# A helical minibinder against a response regulator

A lone tyrosine is the only aromatic side chain at this site on the target, a response regulator. It sits on a helix that mixes nonpolar and charged residues, with loops alongside. Every structure and binding effect here is computed, not measured.

Target sequence: MVEHDDILSDAEREALAGLSAPVAPRPVVLVVDDNPVNSEALCLYLKSRGIDCMQADGAQEAMFKLHYEPRIALMITDLRMQPKDGLELIRQIRESERAALSIIVVSGDTDVKEAVDVMHLGVVDFLLKPVDLGKLLGLVKKELKLE

Starting binder, 69 residues: SFEEEFRRLFDLNDRLLAGGPPESIRLHIQVFLEIFAEYRREGGPAVAPQAREYRRRFDDFLRRVRARQ

Co-folded model of the target and the binder:
Amino acid sequence: MVEHDDILSDAEREALAGLSAPVAPRPVVLVVDDNPVNSEALCLYLKSRGIDCMQADGAQEAMFKLHYEPRIALMITDLRMQPKDGLELIRQIRESERAALSIIVVSGDTDVKEAVDVMHLGVVDFLLKPVDLGKLLGLVKKELKLE
Amino acid sequence: SFEEEFRRLFDLNDRLLAGGPPESIRLHIQVFLEIFAEYRREGGPAVAPQAREYRRRFDDFLRRVRARQ
Repeated sequence: MVEHDDILSDAEREALAGLSAPVAPRPVVLVVDDNPVNSEALCLYLKSRGIDCMQADGAQEAMFKLHYEPRIALMITDLRMQPKDGLELIRQIRESERAALSIIVVSGDTDVKEAVDVMHLGVVDFLLKPVDLGKLLGLVKKELKLE
Repeated sequence: SFEEEFRRLFDLNDRLLAGGPPESIRLHIQVFLEIFAEYRREGGPAVAPQAREYRRRFDDFLRRVRARQ
């Protein structure tokens, strides 16, 4: 039985805390889709791979969560949403306090001008539906620095 | 846990059958298959009976989706 636990030096205490302390807050992925079945399915996939996830049903809820949840480090958004589309959401984010947020876009259709606009807003990647879940997971892990 | 993951996947079955668009059904199918593969890989032969039951319920979902067409 160790009687001297309470007399550790500050350096020893910090070293032990670093070995046993909670890791830094885990990053969260925000999945935005106006169809909640889509965002729930995608969140289930990410959670099964050990990635924390939140949902939003559109631009208003997404902006709210980005403001109040600093752990959100990456957003995955559908481009076609009602009433405010994903392009407008991305513009709003780039003009906000979260301007540097990593963003992955998923879309079933797009024209060249829209794709150029999206890429000019500094998104990580633009993925076409049907989504390659393996590719998506790889991008997510890279952006969140999980490895 | 895998038990919770499959419960949530099966809850989505009913919502999708009630009127889910094809792209949502496709995403759900992809996600089920990825989670199911991981379940079998991690659990090995020990989970085989439960895995067969999860697959049976998923096959029933697929049959019902086809019947909607």

The binder presents helices 1 and 2 to the surface around target Y45. All changes are in the binder, and each mutant is built on the running best and compared with it.

## 1. E to D at position 34

The E34D mutant is predicted to bind less strongly. On binder helix 2, either acid lies against target Y45 and forms a salt bridge with R49, but aspartate loses a backbone hydrogen bond to that arginine. Its shorter reach may fit less comfortably. E34 stays.

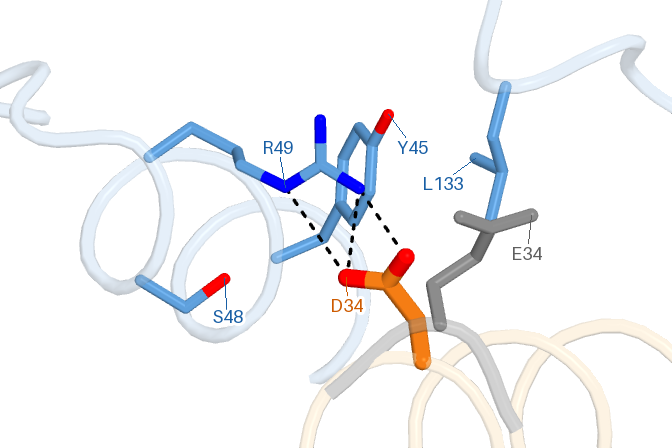
Binder E34D, old side chain gray and new orange, with target Y45, S48, R49 and L133 in blue. Dashes in these pictures mark polar contacts in a single prediction; the text counts only contacts that most of the models share.

## 2. E to Q at position 5

My read on E5Q is no real difference in predicted affinity. This helix 1 position touches target S48 either way, and binder R8 no longer sits near the like-charged target K47. Removing the acid's charge alone seems to offer little, and the change is dropped.

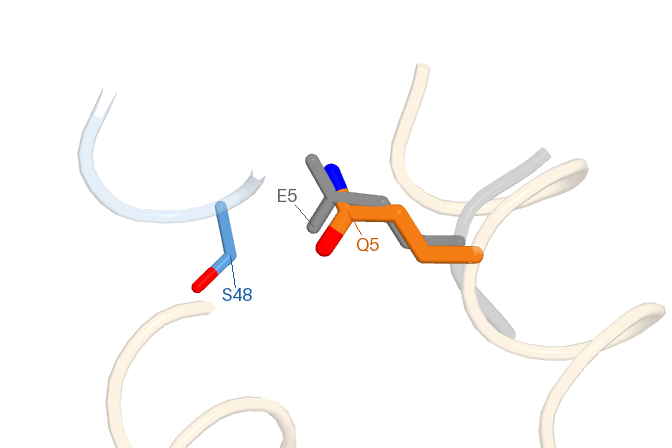
Binder E5Q beside target S48.

## 3. Q to D at position 30

The predicted binding verdict for Q30D is greatly improved. Glutamine on helix 2 hydrogen-bonds to the backbone of target V131, whereas aspartate only grazes V131 and L133. These contacts do not explain the gain. This mutant becomes the running best.

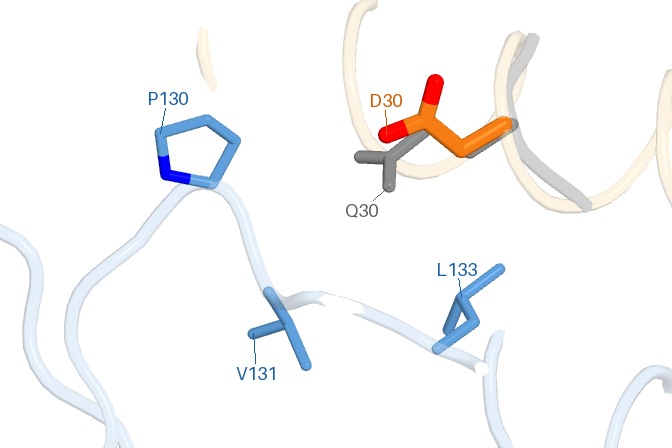
Binder Q30D with target P130, V131 and L133.

## 4. I to V at position 35 and V to I at position 65

With I35V and V65I, modelled recognition of the target improves over the running best. The smaller V35 on helix 2 keeps target S48 but gives up L44, while position 65 on helix 3 has no lasting target contact either way. Binder E5 gains target L44 and K47, binder L27 gains target L42, and binder R15 loses its salt bridge to target E40. The helices may settle differently, though neither change can be credited alone. Both carry forward.

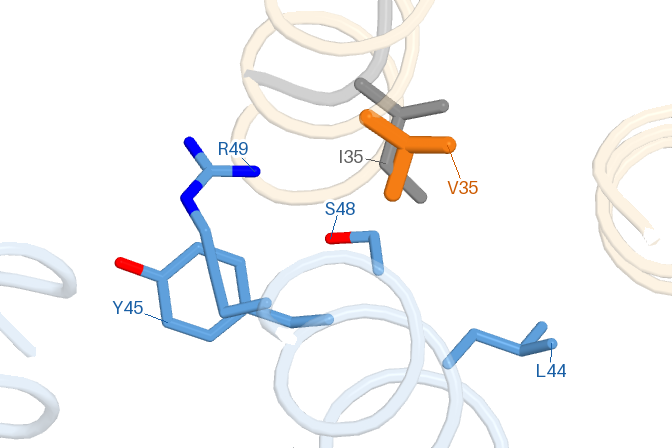
Binder I35V with target L44, Y45, S48 and R49.

## 5. E to D at position 34, in the new background

Here E34D sharply lowers predicted affinity. Aspartate again keeps target Y45 and the R49 salt bridge without the backbone hydrogen bond. Binder E38 also slips off target R49, and binder E5 trades target L44 for a hydrogen bond to the S48 backbone. Two losses with the same charge suggest that length matters. E34 stays.

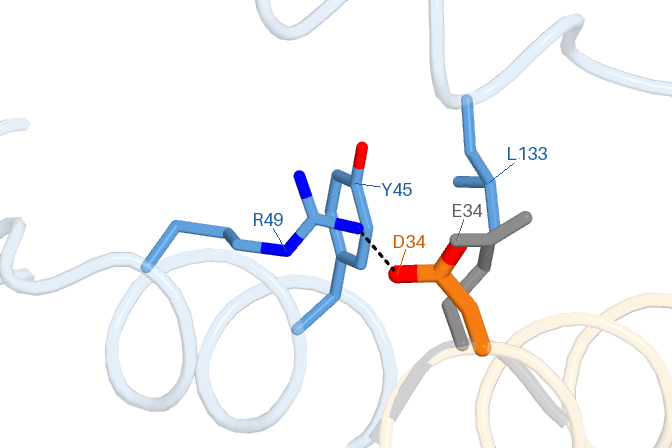
Binder E34D with target Y45, R49 and L133.

## 6. L to Y at position 12

My guess from the model is that L12Y weakens binding. Leucine on helix 1 covers target V37, E40 and A41, while tyrosine misses A41. The large ring probably cannot nestle as closely against that small alanine. L12 stays.

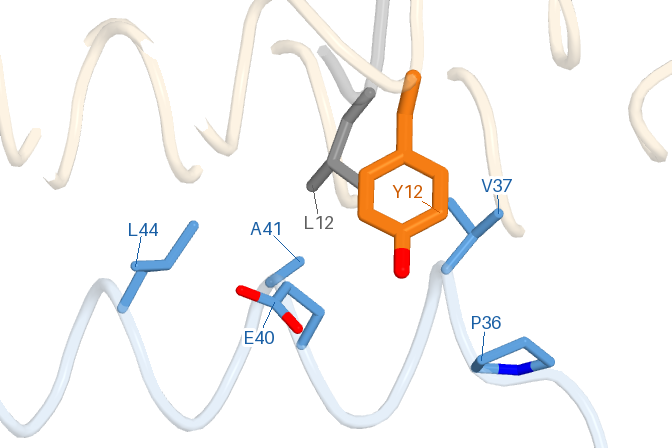
Binder L12Y among target V37, E40, A41 and L44.

## 7. S to Y at position 24 and L to N at position 27

The S24Y and L27N mutant is expected to bind far less strongly. On helix 2, serine hydrogen-bonds to target N35 and N38, and leucine rests against N38, A41 and L42. The mutant cannot be placed reliably, so its contacts are unknown. Crowding at 24 or lost nonpolar surface at 27 could be responsible. Neither change is kept.

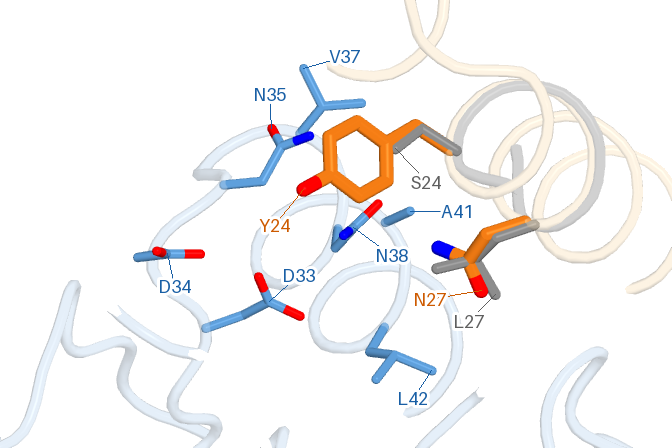
Binder S24Y and L27N, laid onto the earlier design's pose, near target N35, N38, A41 and L42.

## 8. E to W at position 38

My read on E38W is no real difference in predicted affinity. Tryptophan on helix 2 maintains contact with target R49 and adds a hydrogen bond to the S48 backbone. However, binder E5 loses target L44, and binder E34 loses its backbone hydrogen bond to target R49. Gains and losses may cancel. E38 stays.

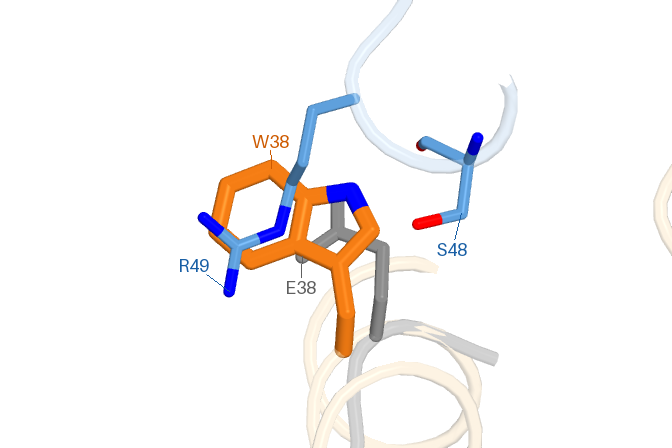
Binder E38W with target S48 and R49.

## 9. E to W at position 5 and D to W at position 30

The computed binding verdict for E5W with D30W is much worse. Beforehand, E5 lies along target L44, K47 and S48, and D30 brushes target V131 and L133. With both tryptophans, no trustworthy arrangement emerges. Excess bulk is plausible, but cannot be pinned on either position. Both changes are dropped.

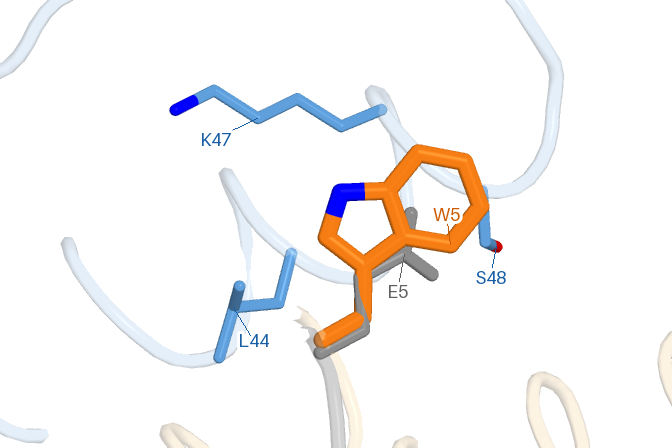
Binder E5W with target L44, K47 and S48.

## 10. L to K at position 12

In the L12K mutant, predicted recognition is far poorer than in the running best. Lysine retains target V37 but loses E40 and A41, forming no salt bridge with the nearby acid. Binder R8 loses its own bridge to target E40, and binder E5 and V31 lose target K47 and L133, respectively. A flexible, charged side chain seems a poor substitute for compact packing. L12 stays.

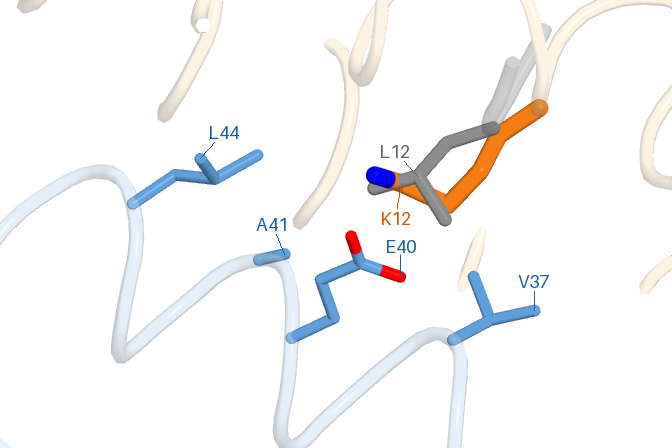
Binder L12K with target V37, E40, A41 and L44.

## 11. P to S at position 21 and L to M at position 27

Together, P21S and L27M lower the expected affinity. Loop position 21 loses its faint contact with target N35. Methionine leaves target N38, A41 and L42 for V131, while binder E23 gains packing against target K129 and binder E38 loses it against R49. Leaving the target helix is a plausible cost, although losing proline's rigidity may also matter. Neither change is kept.

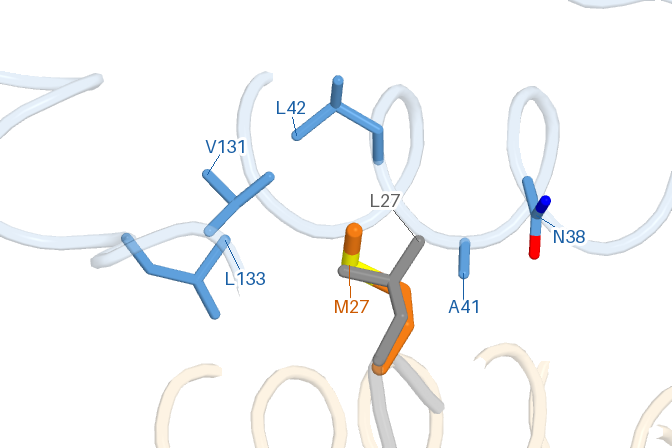
Binder L27M with target N38, A41, L42, V131 and L133.

## 12. R to L at position 8 and L to H at position 27

My guess is that R8L with L27H greatly weakens modelled binding. Arginine on helix 1 pairs with target E40 and leans on L44, albeit near the positive K47. Leucine at 8 cannot form that salt bridge, and histidine at 27 puts a polar ring where leucine meets target A41 and L42. The mutant's placement is uncertain, so either change could be responsible. Both are dropped.

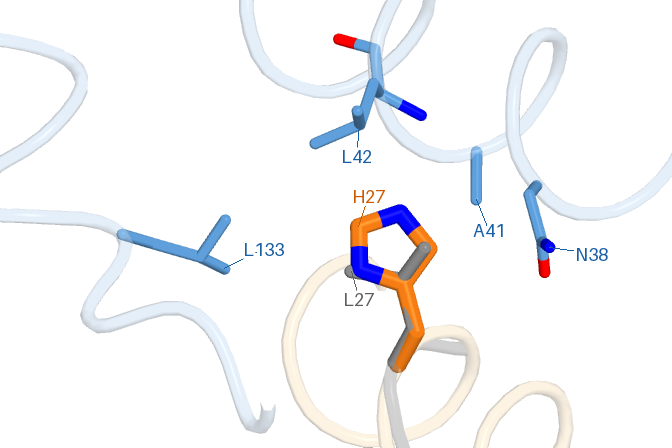
Binder L27H, laid onto the earlier design's pose, with target N38, A41, L42 and L133.

## 13. E to I at position 5

The E5I mutant is predicted to bind more strongly. Its target neighbours remain L44, K47 and S48, but isoleucine likely suits the leucine and the lysine's hydrocarbon stem better. The neutral result for glutamine, in an earlier background, also points to nonpolar surface over simple charge removal. This mutant becomes the running best.

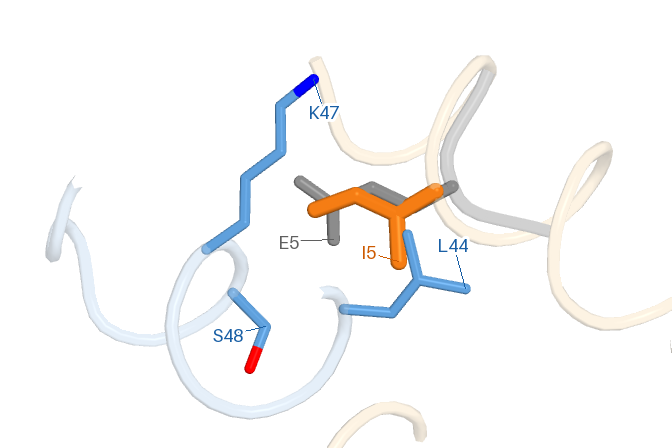
Binder E5I with target L44, K47 and S48.

## 14. P to N at position 21

I read P21N as making no real difference to computed affinity. Either residue only skims target N35, and binder E23 gains packing against target K129. This loop position appears peripheral. P21 stays.

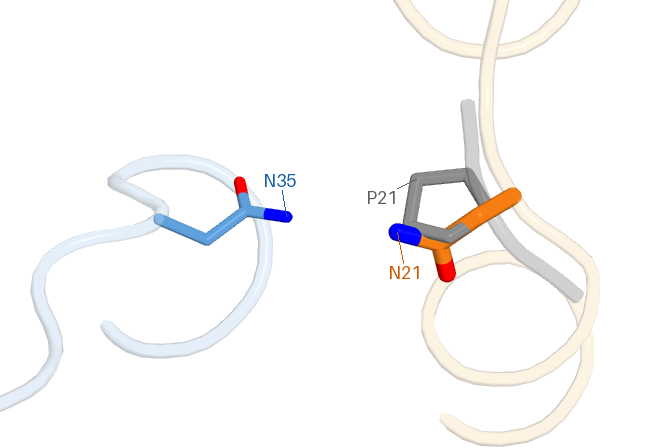
Binder P21N beside target N35.

## 15. L to H at position 12

The predicted binding verdict for L12H is steady. Histidine keeps target V37 and loses A41, but hydrogen-bonds to E40, a possible compensation that tyrosine and lysine lack. Binder R8 also settles against target E40 and away from K47, while binder E23 loses its salt bridge to target K129. L12 stays.

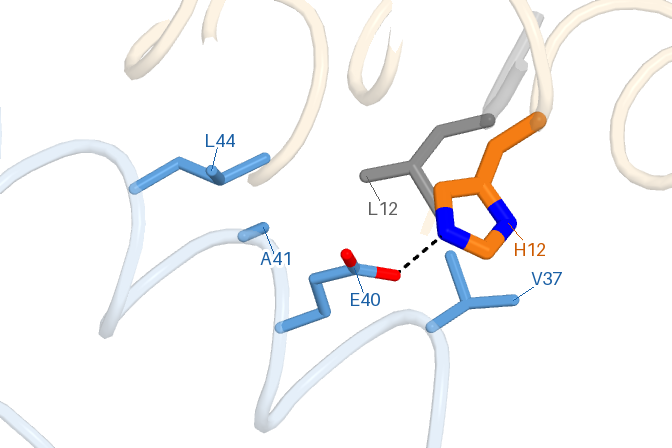
Binder L12H with target V37, E40, A41 and L44.

## 16. I to Y at position 5

In the I5Y mutant, computed recognition about equals that of the running best. Tyrosine covers the same target L44, K47 and S48, adding a hydrogen bond to the K47 backbone without evident benefit. The patch seems to accept either branched or aromatic surface. I5 stays.

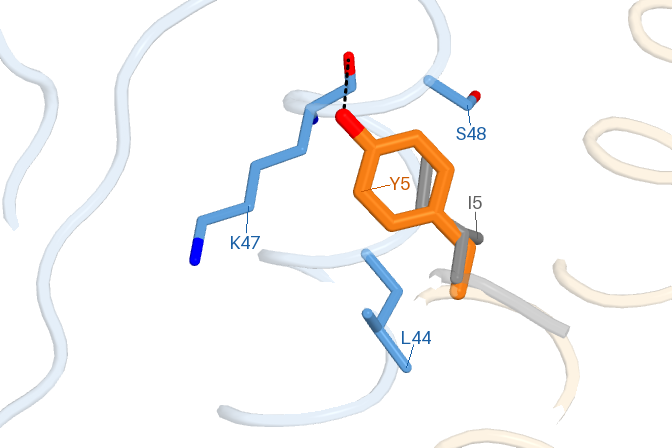
Binder I5Y with target L44, K47 and S48.

## 17. E to W at position 4 and R to V at position 26

Together, E4W and R26V keep predicted affinity about unchanged. Position 4 on helix 1 swaps a salt bridge with target K47 for contact with L44, and position 26 on helix 2 lets go of target P130. Binder R8 is no longer close to target K47. The effects may be small or offsetting, and neither change is kept.

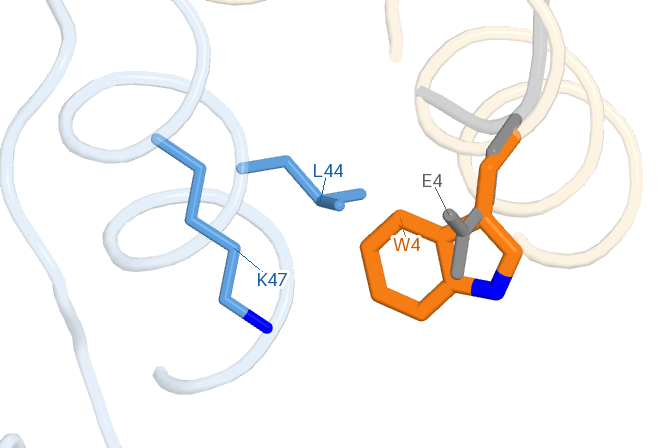
Binder E4W with target L44 and K47.

## The resulting design and what the target wants

The best design overall carries E5I, Q30D, I35V and V65I, and is predicted to bind far better than the start, with a confidently modelled interface.

Final sequence: SFEEIFRRLFDLNDRLLAGGPPESIRLHIDVFLEVFAEYRREGGPAVAPQAREYRRRFDDFLRRIRARQ

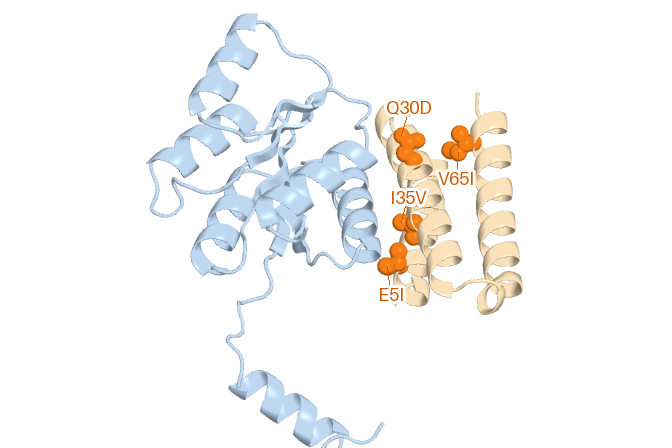
The whole final complex, target pale blue and binder pale orange, with side chains that differ from the start as orange spheres.

On binder helix 1, the predictions favor isoleucine or tyrosine at 5 against target L44, K47 and S48. At 12 they favor leucine over target V37, E40 and A41, or a histidine that hydrogen-bonds to E40. Binder R8 supplies a salt bridge to the same acid.

On helix 2, they favor glutamate at 34 against target Y45 and R49, and aspartate over glutamine at 30, for unclear reasons. Valine at 35 is supported only together with I65. A small hydrogen-bonding serine at 24, facing target N35 and N38, and leucine at 27, facing target A41 and L42, look worth preserving, although neither is changed alone. Binder positions 4, 21, 26 and 38 appear more tolerant.

The predictions argue against lysine or tyrosine at 12, a shorter acid at 34, tryptophans at both 5 and 30, and every tested pair of changes that replaces L27.